The target is ribosomal protein S3AE from Pseudomonadota, or possibly one domain of it.

Target sequence: MANPQADHRPLALTRQQEQKLVERIDRVSSYEDLKHVQELIRKNLGAELRIAPGPNEVRTVRGIIVVLEEKPGLCKKARQSVPAAVRRCLTEHPEIAYALLDAHDLFGSR

The binder is a nanobody that starts as: DVQLVESGGGLVQPGGSLRLSCAASGRTFSINLMGWFRQAPGKEREFIGAIRLSRGNIYYALSEYGRFTISRDNSKNTLYLQMNSLRPEDTAVYYCAASRGRIFYKSSSYDYWGQGTLVTVSS

A model of the two together, with the target as the first chain:
């Protein structure tokens, strides 16, 4: 017997959640709020939003890598639209990007 | 107890290059960050980039797109700003700054400042 909760929950929630998540990310205005959104994605969707510097020692805002890891049941559009919203946030609020780079280099966080 | 002395400013034509230097002296063992800022007339001081001395990570402001390069002398405590493809809007007083703290992008987080060196880009 299939697990109805697994089938229903990811499918029904991920399409609506994609739109709400993008809108939520567009309203982020602080580094702490961005970290909160990353945690909500991990807790509520079982997915990981990774935000890390590029492979080089040189840190630029444009070089930040943003990936939403694939999970069963996640809307495919979210893997494109969520990272794009994060990049808009970092462009509109460079201080968030600077804080993220600073924290990553001190603590090794994502 | 830390002195920063900038040099290398001057007049240059559009499209030209300049290399700014910042020599740090004094009680430099407590410095975690060195950075470059600039201030054009009538504008707020603007972050350009910084280096974290312990790890060597270099950070650039969003507005930088490859024209400016930060480096340091391995012998110690000298910071450089290589500026290429200069434009009239790059005209400003350029400041070297140092911090005992960790926040690299806020001018208010820097404890020590040089006197500034004037860069004028004009034909």
């Amino acid at each position: 017997m299939a697990n109805p909760q697994a089938d229903h929950r990811p499918l029904a929630l991920t399409r609506q959640q994609e739109q709400k998540l993008v809108e939520r990310i567009d309203r982020v205005s602080s580094y702490e709020d961005l970290k909160h959104v990353q945690e909500l994605i991990r807790k509520n969707l079982g997915a990981e939003l990774r935000i890390a510097p590029g492979p080089n020692e040189v840190r630029t805002v444009r070089g930040i890598i943003v990936v939403l890891e694939e999970k069963p049941g996640l809307c495919k559009k979210a893997r494109q639209s969520v990272p794009a919203a994060v990049r808009r946030c970092l462009t509109e609020h460079p201080e968030i990007a600077y804080a993220l780079l600073d924290a990553h280099d001190l603590f090794g966080s994502r | 107890d830390v002195q920063l002395v900038e040099s290398g400013g001057g007049l240059v034509q559009p499209g030209g290059s300049l290399r700014l230097s910042c020599a740090a002296s004094g009680r430099t063992f407590s410095i975690n960050l060195m950075g470059w800022f600039r201030q054009a007339p009538g504008k707020e001081r603007e972050f350009i980039g910084a280096i974290r001395l312990s790890r060597g990570n270099i950070y650039y402001a969003l507005s930088e797109y490859g024209r400016f390069t930060i480096s340091r002398d391995n012998s110690k405590n000298t910071l450089y700003l290589q500026m290429n493809s200069l434009r009239p809007e790059d005209t400003a007083v350029y400041y070297c700054a140092a911090s005992r703290g960790r926040i690299f992008y806020k001018s208010s987080s820097y404890d020590y400042w040089g006197q500034g060196t004037l860069v004028t880009v004009s034909s």

Numbering runs sequentially along each chain, without an antibody scheme. The site joins a target loop, N56 to T60, to helical surfaces bearing V61, R62 and residues from L90 to L106. There, the target's acidic D102 and D105 lie among Y98, L101 and L106, which offer hydrophobic surface.

All structures and outcomes here are computed predictions, and real binding may differ. Each round makes substitutions in the parent sequence, the best design so far. Residues belong to the binder unless labelled as the target's.

## Round 1: Y105K

What happens when Y105K puts a positive charge in place of a CDR3 ring?

Result: The design ranks far lower. Y105 rests against target Y98, and with lysine the binder has no reliable predicted placement. A flexible, charged chain is probably a poor substitute for that aromatic contact.

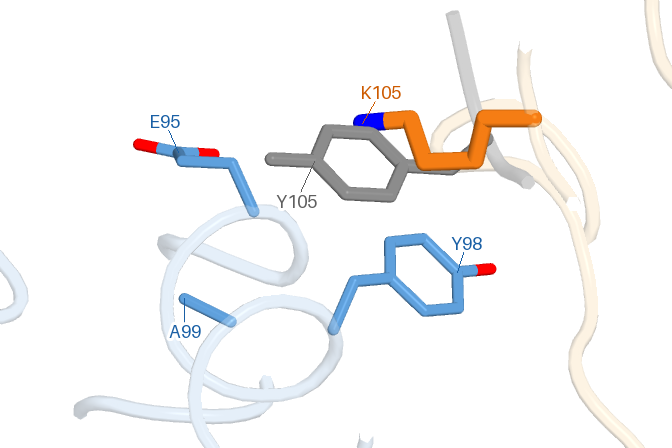
Y105K near target E95, Y98 and A99, with the old side chain gray, the new one orange and target residues blue. The close-ups each come from a single predicted structure, whose polar contacts are dashed; the description keeps to bonds found in a majority of the models.

## Round 2: R55F/Y59L

How does CDR2 respond to the hydrophobic pair R55F/Y59L?

Result: It ranks far lower, with no dependable pose. In the parent sequence, R55 hydrogen bonds to the backbone of target D105, while Y59 hydrogen bonds to that aspartate and lies against target R59, L101 and D105. Neither new side chain can form such bonds, though their effects are not separated here.

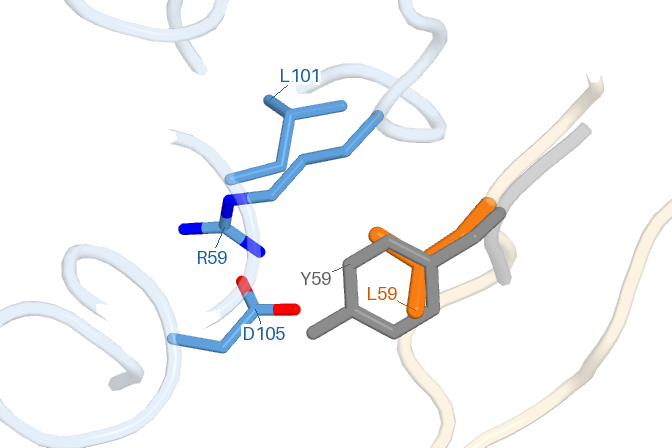
Y59L beside target R59, L101 and D105.

## Round 3: N57S/R102Y

What follows from N57S/R102Y, which alters both CDR2 and CDR3?

Result: The variant ranks much lower and cannot be placed with confidence. N57 only grazes the target, whereas R102 forms a salt bridge with target D102 and touches target L106. Losing that charge pair could contribute, as could tyrosine's bulk or the serine.

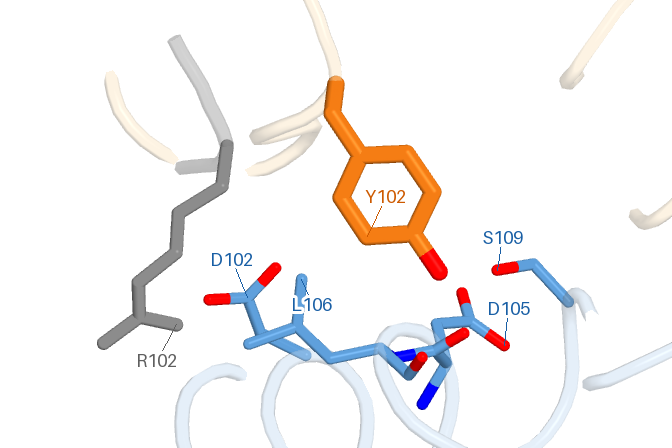
R102Y with target D102, D105, L106 and S109.

## Round 4: Y59L

What does Y59L do by itself?

Result: This substitution alone ranks far lower, again leaving the pose uncertain. Leucine is hydrophobic, but lacks both the hydroxyl that bonds to target D105 and the flat ring that meets target R59 and L101. Hydrophobicity alone appears insufficient here.

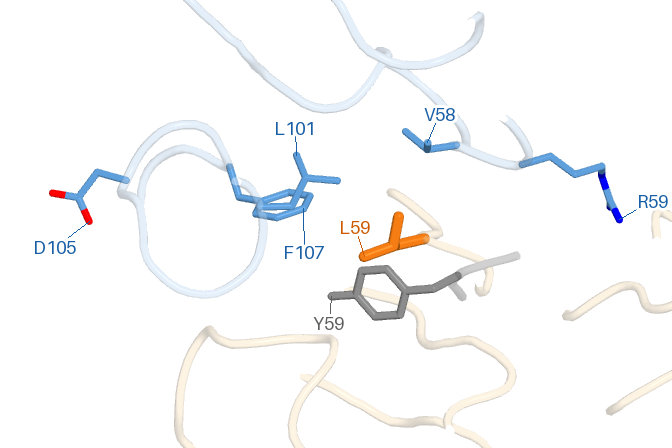
Y59L among target V58, R59, L101, D105 and F107.

## Round 5: R102H

How does the shorter CDR3 side chain of R102H fare?

Result: It ranks higher and becomes the parent sequence. The salt bridge to target D102 gives way to a hydrogen bond, and contact with target L106 remains. Nearby, F104 gains contact with target L101, and Y105 with target A99. Compact, polar histidine may let the loop settle against the helix, and a salt bridge from this position seems dispensable.

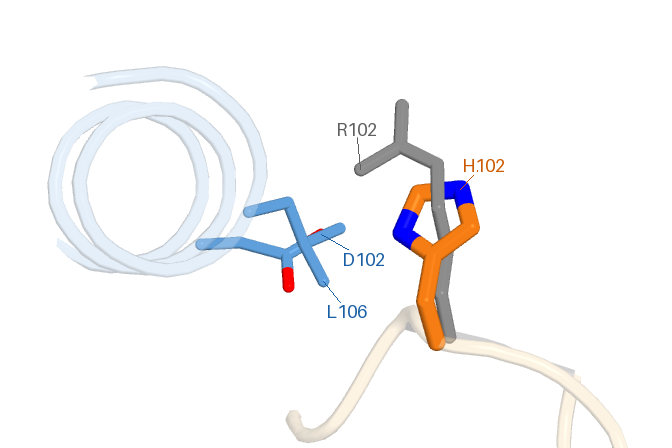
R102H next to target D102 and L106.

## Round 6: R52S/Y59F

What if R52S/Y59F shortens one CDR2 side chain and takes the hydroxyl off another?

Result: The pair ranks far lower, and no convincing pose emerges. R52 has a salt bridge to target D102 and contact with target L106, which serine is unlikely to keep. Phenylalanine cannot hydrogen bond to target D105. Either substitution may be responsible.

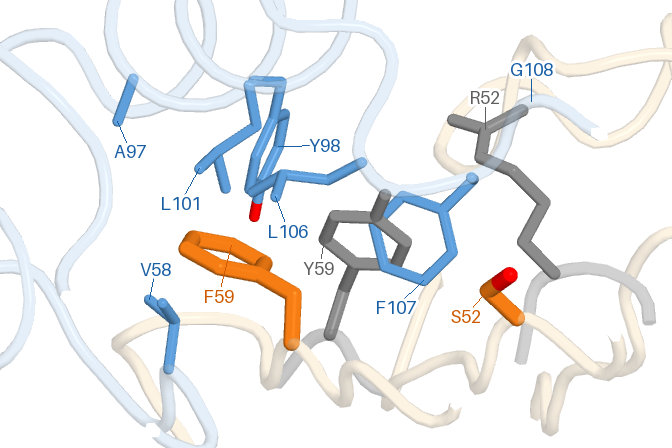
R52S/Y59F with target residues including V58, Y98, L101 and L106.

## Round 7: R52K/N57R

Where does R52K/N57R, which adds positive charge to CDR2, leave the design?

Result: It ranks lower. K52 forms salt bridges with target D102 and D105, and R57 also pairs with target D105. However, R57 approaches the positive target R59, and R55 loses its bond to the target backbone. Crowded positive charges may offset the new bridges.

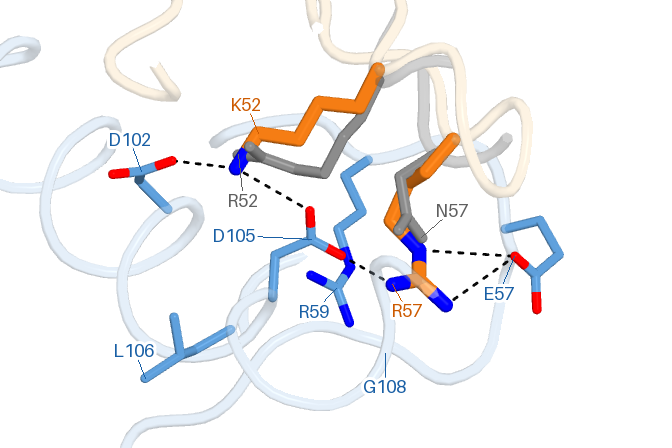
R52K/N57R near target E57, R59, D102 and D105.

## Round 8: R55K/Y59G

What comes of R55K/Y59G, keeping one CDR2 charge while removing a ring?

Result: The design ranks lower, and its pose moves. K55 merely brushes target G108, and G59 makes no lasting contact. I58 loses its backbone hydrogen bonds to target E57 and R59, while framework Y60 and L62 find new contacts. The original side chains may help align CDR2 with the target loop.

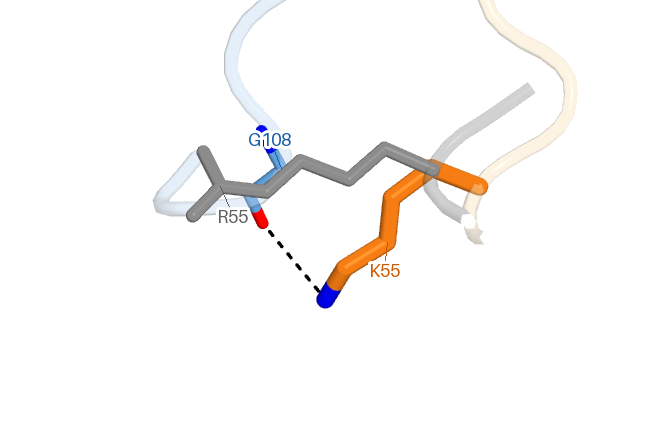
R55K near target G108, with the old binder overlaid on the new pose.

## Round 9: Y59W/Y105F

How do other aromatics compare with tyrosine in Y59W/Y105F?

Result: Together they rank far lower, without a trustworthy placement. Tryptophan may fit poorly where Y59 meets target R59, L101 and D105, while phenylalanine removes the hydroxyl from the ring contacting target Y98 and A99. Keeping both positions aromatic is not enough.

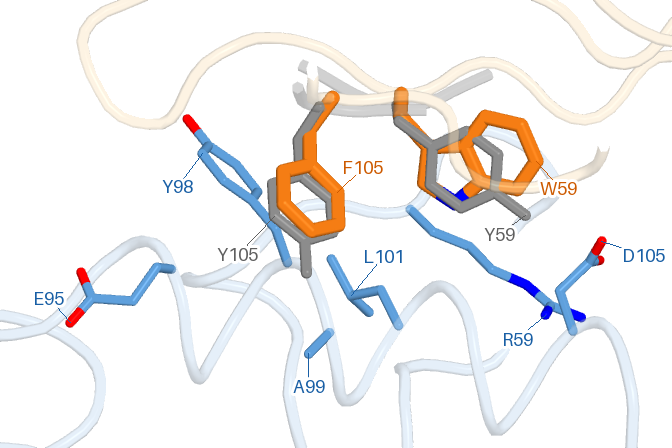
Y59W/Y105F with target R59, Y98, A99, L101 and D105.

## Round 10: F104D

What is the effect of an acid in CDR3, through F104D?

Result: The variant ranks much lower, and its pose is unresolved. F104 sits against target Y98, L101 and D102. Aspartate removes the ring and would bring a negative charge near target D102, so lost packing and repulsion are both plausible causes.

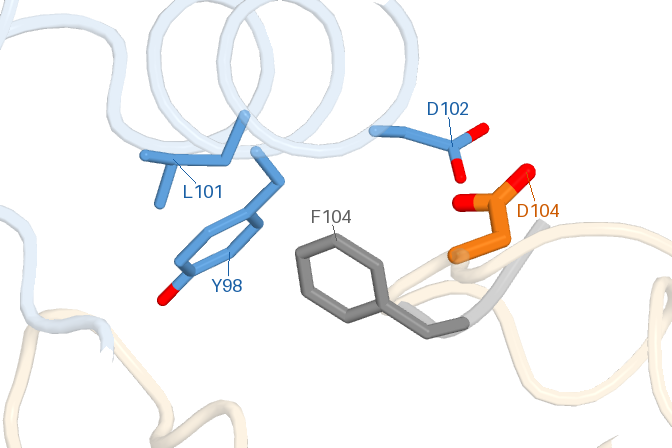
F104D overlaid on the earlier pose, beside target Y98, L101 and D102.

## Round 11: R55D/Y105I

How does R55D/Y105I fare, with a reversed charge in CDR2 and a branched side chain in CDR3?

Result: It ranks far lower, with no reliable arrangement of the complex. Aspartate may be repelled where R55 bonds to the backbone of acidic target D105. Isoleucine may also cover target Y98 and A99 less well than a flat ring.

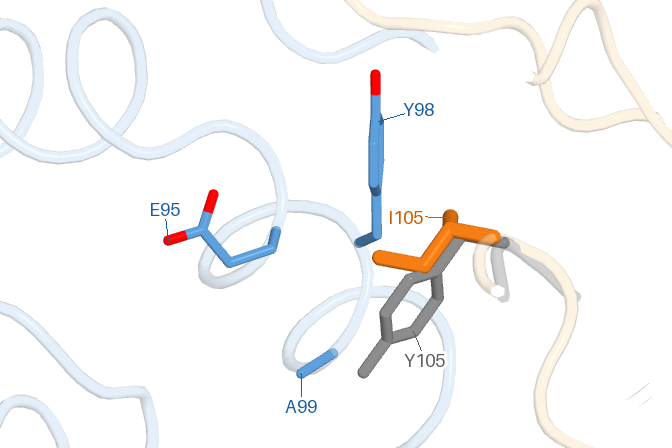
Y105I overlaid on the earlier pose, near target E95, Y98 and A99.

## Round 12: I103P/F104L

What happens when I103P/F104L changes two CDR3 neighbours?

Result: The design ranks far lower. Position 103 scarcely meets target D102 before or after. L104 still touches that aspartate but misses target Y98 and L101, and R55 loses its bond to the target backbone. A new salt bridge from R52 to target D105 and contact between Y105 and target E95 apparently do not compensate. Proline's rigidity could also contribute.

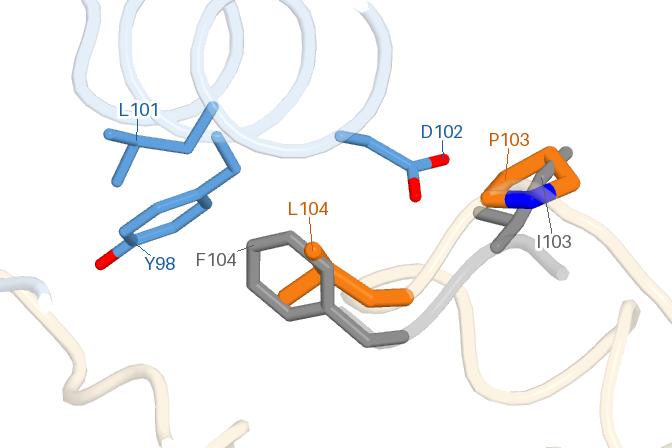
I103P/F104L beside target Y98, L101 and D102.

## Round 13: R52I/N57R

What if R52I/N57R moves an arginine along CDR2?

Result: The pair ranks higher and joins R102H in the parent sequence. I52 has no persistent target contact, and R55 takes over the salt bridge to target D102. R57 bridges to target D105, hydrogen bonds to the backbone of target E57 and lies against target R59 despite their like charges. R55 and I58 each give up a bond to the target backbone, and F104 leaves target L101.

This design differs from that of round 7 only at position 52, suggesting that with R57 present, neutral isoleucine avoids the charge crowding of lysine.

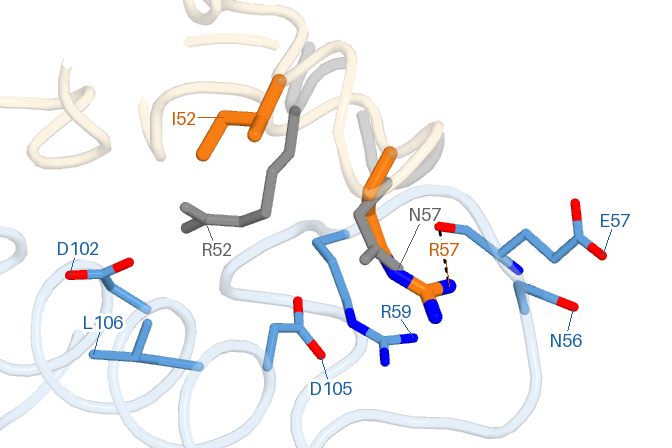
R52I/N57R with target E57, R59, D102, D105 and L106.

## Round 14: H102A

What does trimming a CDR3 side chain with H102A do?

Result: Alanine ranks far lower. H102 both touches and hydrogen bonds to target D102, which A102 hardly reaches. That polar contact probably accounts for much of histidine's value.

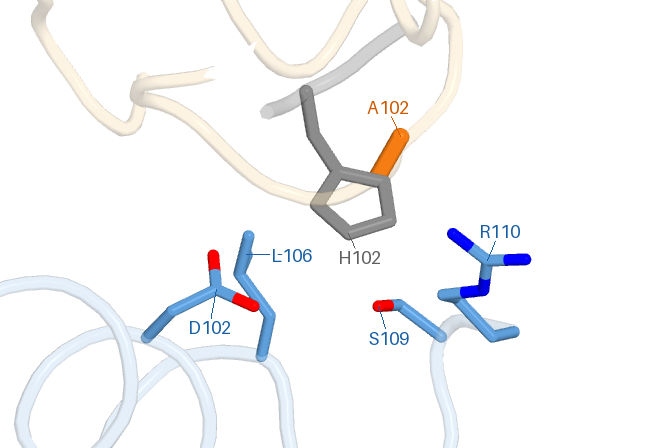
H102A near target D102, L106, S109 and R110.

## Round 15: R55N/Y59E

How does the design respond when R55N/Y59E makes CDR2 more acidic?

Result: It ranks much lower and has no well-defined pose. Asparagine cannot keep R55's salt bridge to target D102, and glutamate would replace Y59's ring with a negative charge beside target D105. Both seem poorly matched to this acidic helix.

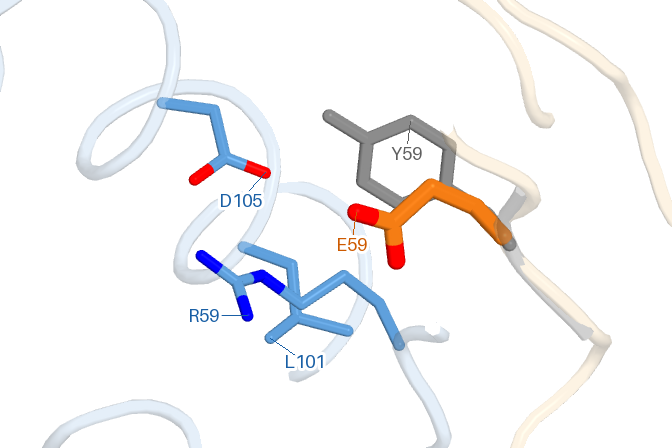
Y59E overlaid on the earlier pose, with target R59, L101 and D105.

## Round 16: F104W

What comes of enlarging a CDR3 ring with F104W?

Result: Tryptophan ranks lower. It keeps contact with target Y98 and D102 and adds a hydrogen bond to the latter, but the binder shifts. R57 loses its bond to the backbone of target E57 and its contact with target R59, as Y60 engages both. The added bulk seems to disturb the fit elsewhere.

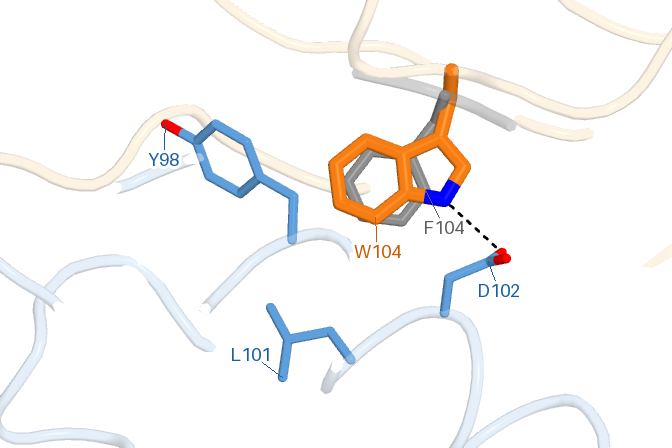
F104W beside target Y98, L101 and D102.

## Round 17: R57K/H102T

Where does R57K/H102T rank, with smaller side chains in CDR2 and CDR3?

Result: It ranks lower, in an altered pose. K57 retains only the salt bridge to target D105, T102 makes slight contact with target D102, and I58 loses its backbone bond to target R59. Similar charge and polarity may not suffice without the same reach and shape.

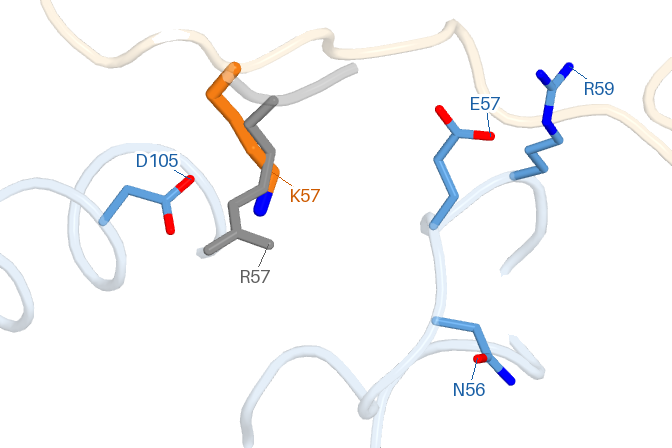
R57K with target N56, E57, R59 and D105.

## Round 18: R57Y

What happens when R57Y trades a CDR2 charge for a ring?

Result: The design ranks about level, and the parent sequence stays. Y57 lies against target E57, R59 and D105, and I58 regains a backbone bond to target E57. Arginine's salt bridge and hydrogen bond disappear, but so does the like-charge approach to target R59, so gains and losses may cancel.

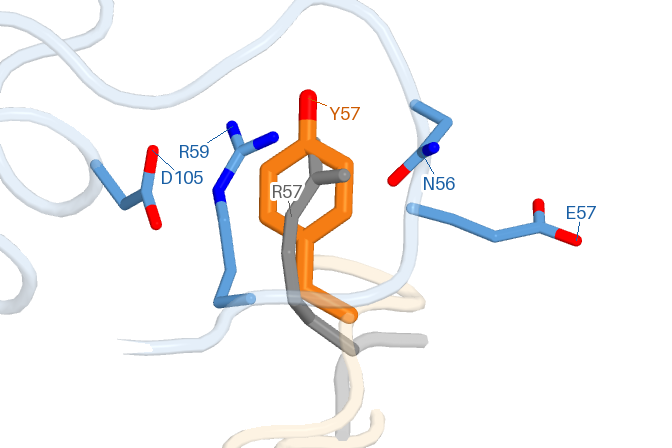
R57Y with target N56, E57, R59 and D105.

## What the predictions favor

The best design carries R52I/N57R/R102H, ranks far higher than the start and has a confidently predicted interface.

Final sequence: DVQLVESGGGLVQPGGSLRLSCAASGRTFSINLMGWFRQAPGKEREFIGAIILSRGRIYYALSEYGRFTISRDNSKNTLYLQMNSLRPEDTAVYYCAASRGHIFYKSSSYDYWGQGTLVTVSS

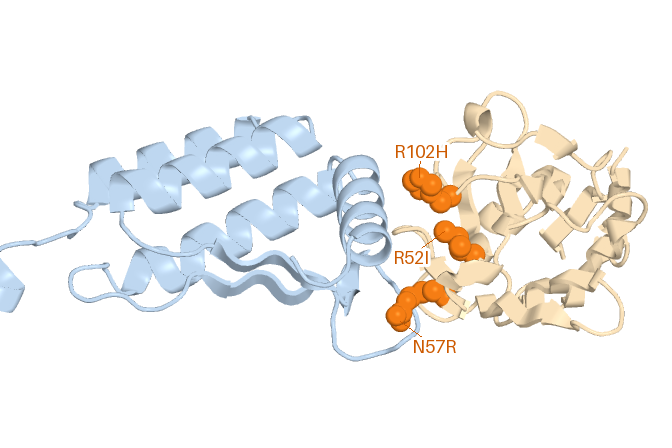
The whole final complex, with the target pale blue, the binder pale orange and the R52I/N57R/R102H side chains as orange spheres.

In the modelled complex, I58 and Y60 pair with the backbone of target R59. Framework L62, E64 and Y65 gather around target R62, and F47 meets target Y98. These positions are never varied, so their side chain preferences remain untested.

In CDR2, the predictions favor tyrosine at 59, combining a ring with a hydrogen bond to target D105. They also favor arginine at 55, facing target D102, although it is only ever replaced alongside another residue. Position 57 accepts arginine or tyrosine, both large enough to span target E57, R59 and D105. With R57 present, isoleucine is preferred to lysine at 52.

In CDR3, they favor histidine at 102 to hydrogen bond with target D102, and phenylalanine at 104 and tyrosine at 105 to cover target Y98.

The predictions argue against removing the rings at 59, 104 and 105, enlarging F104, trimming H102 to alanine, or placing acids near target D102 and D105. Extra salt bridges or hydrogen bonds do not guarantee a higher rank, so each is best judged together with its effect on the rest of the predicted interface.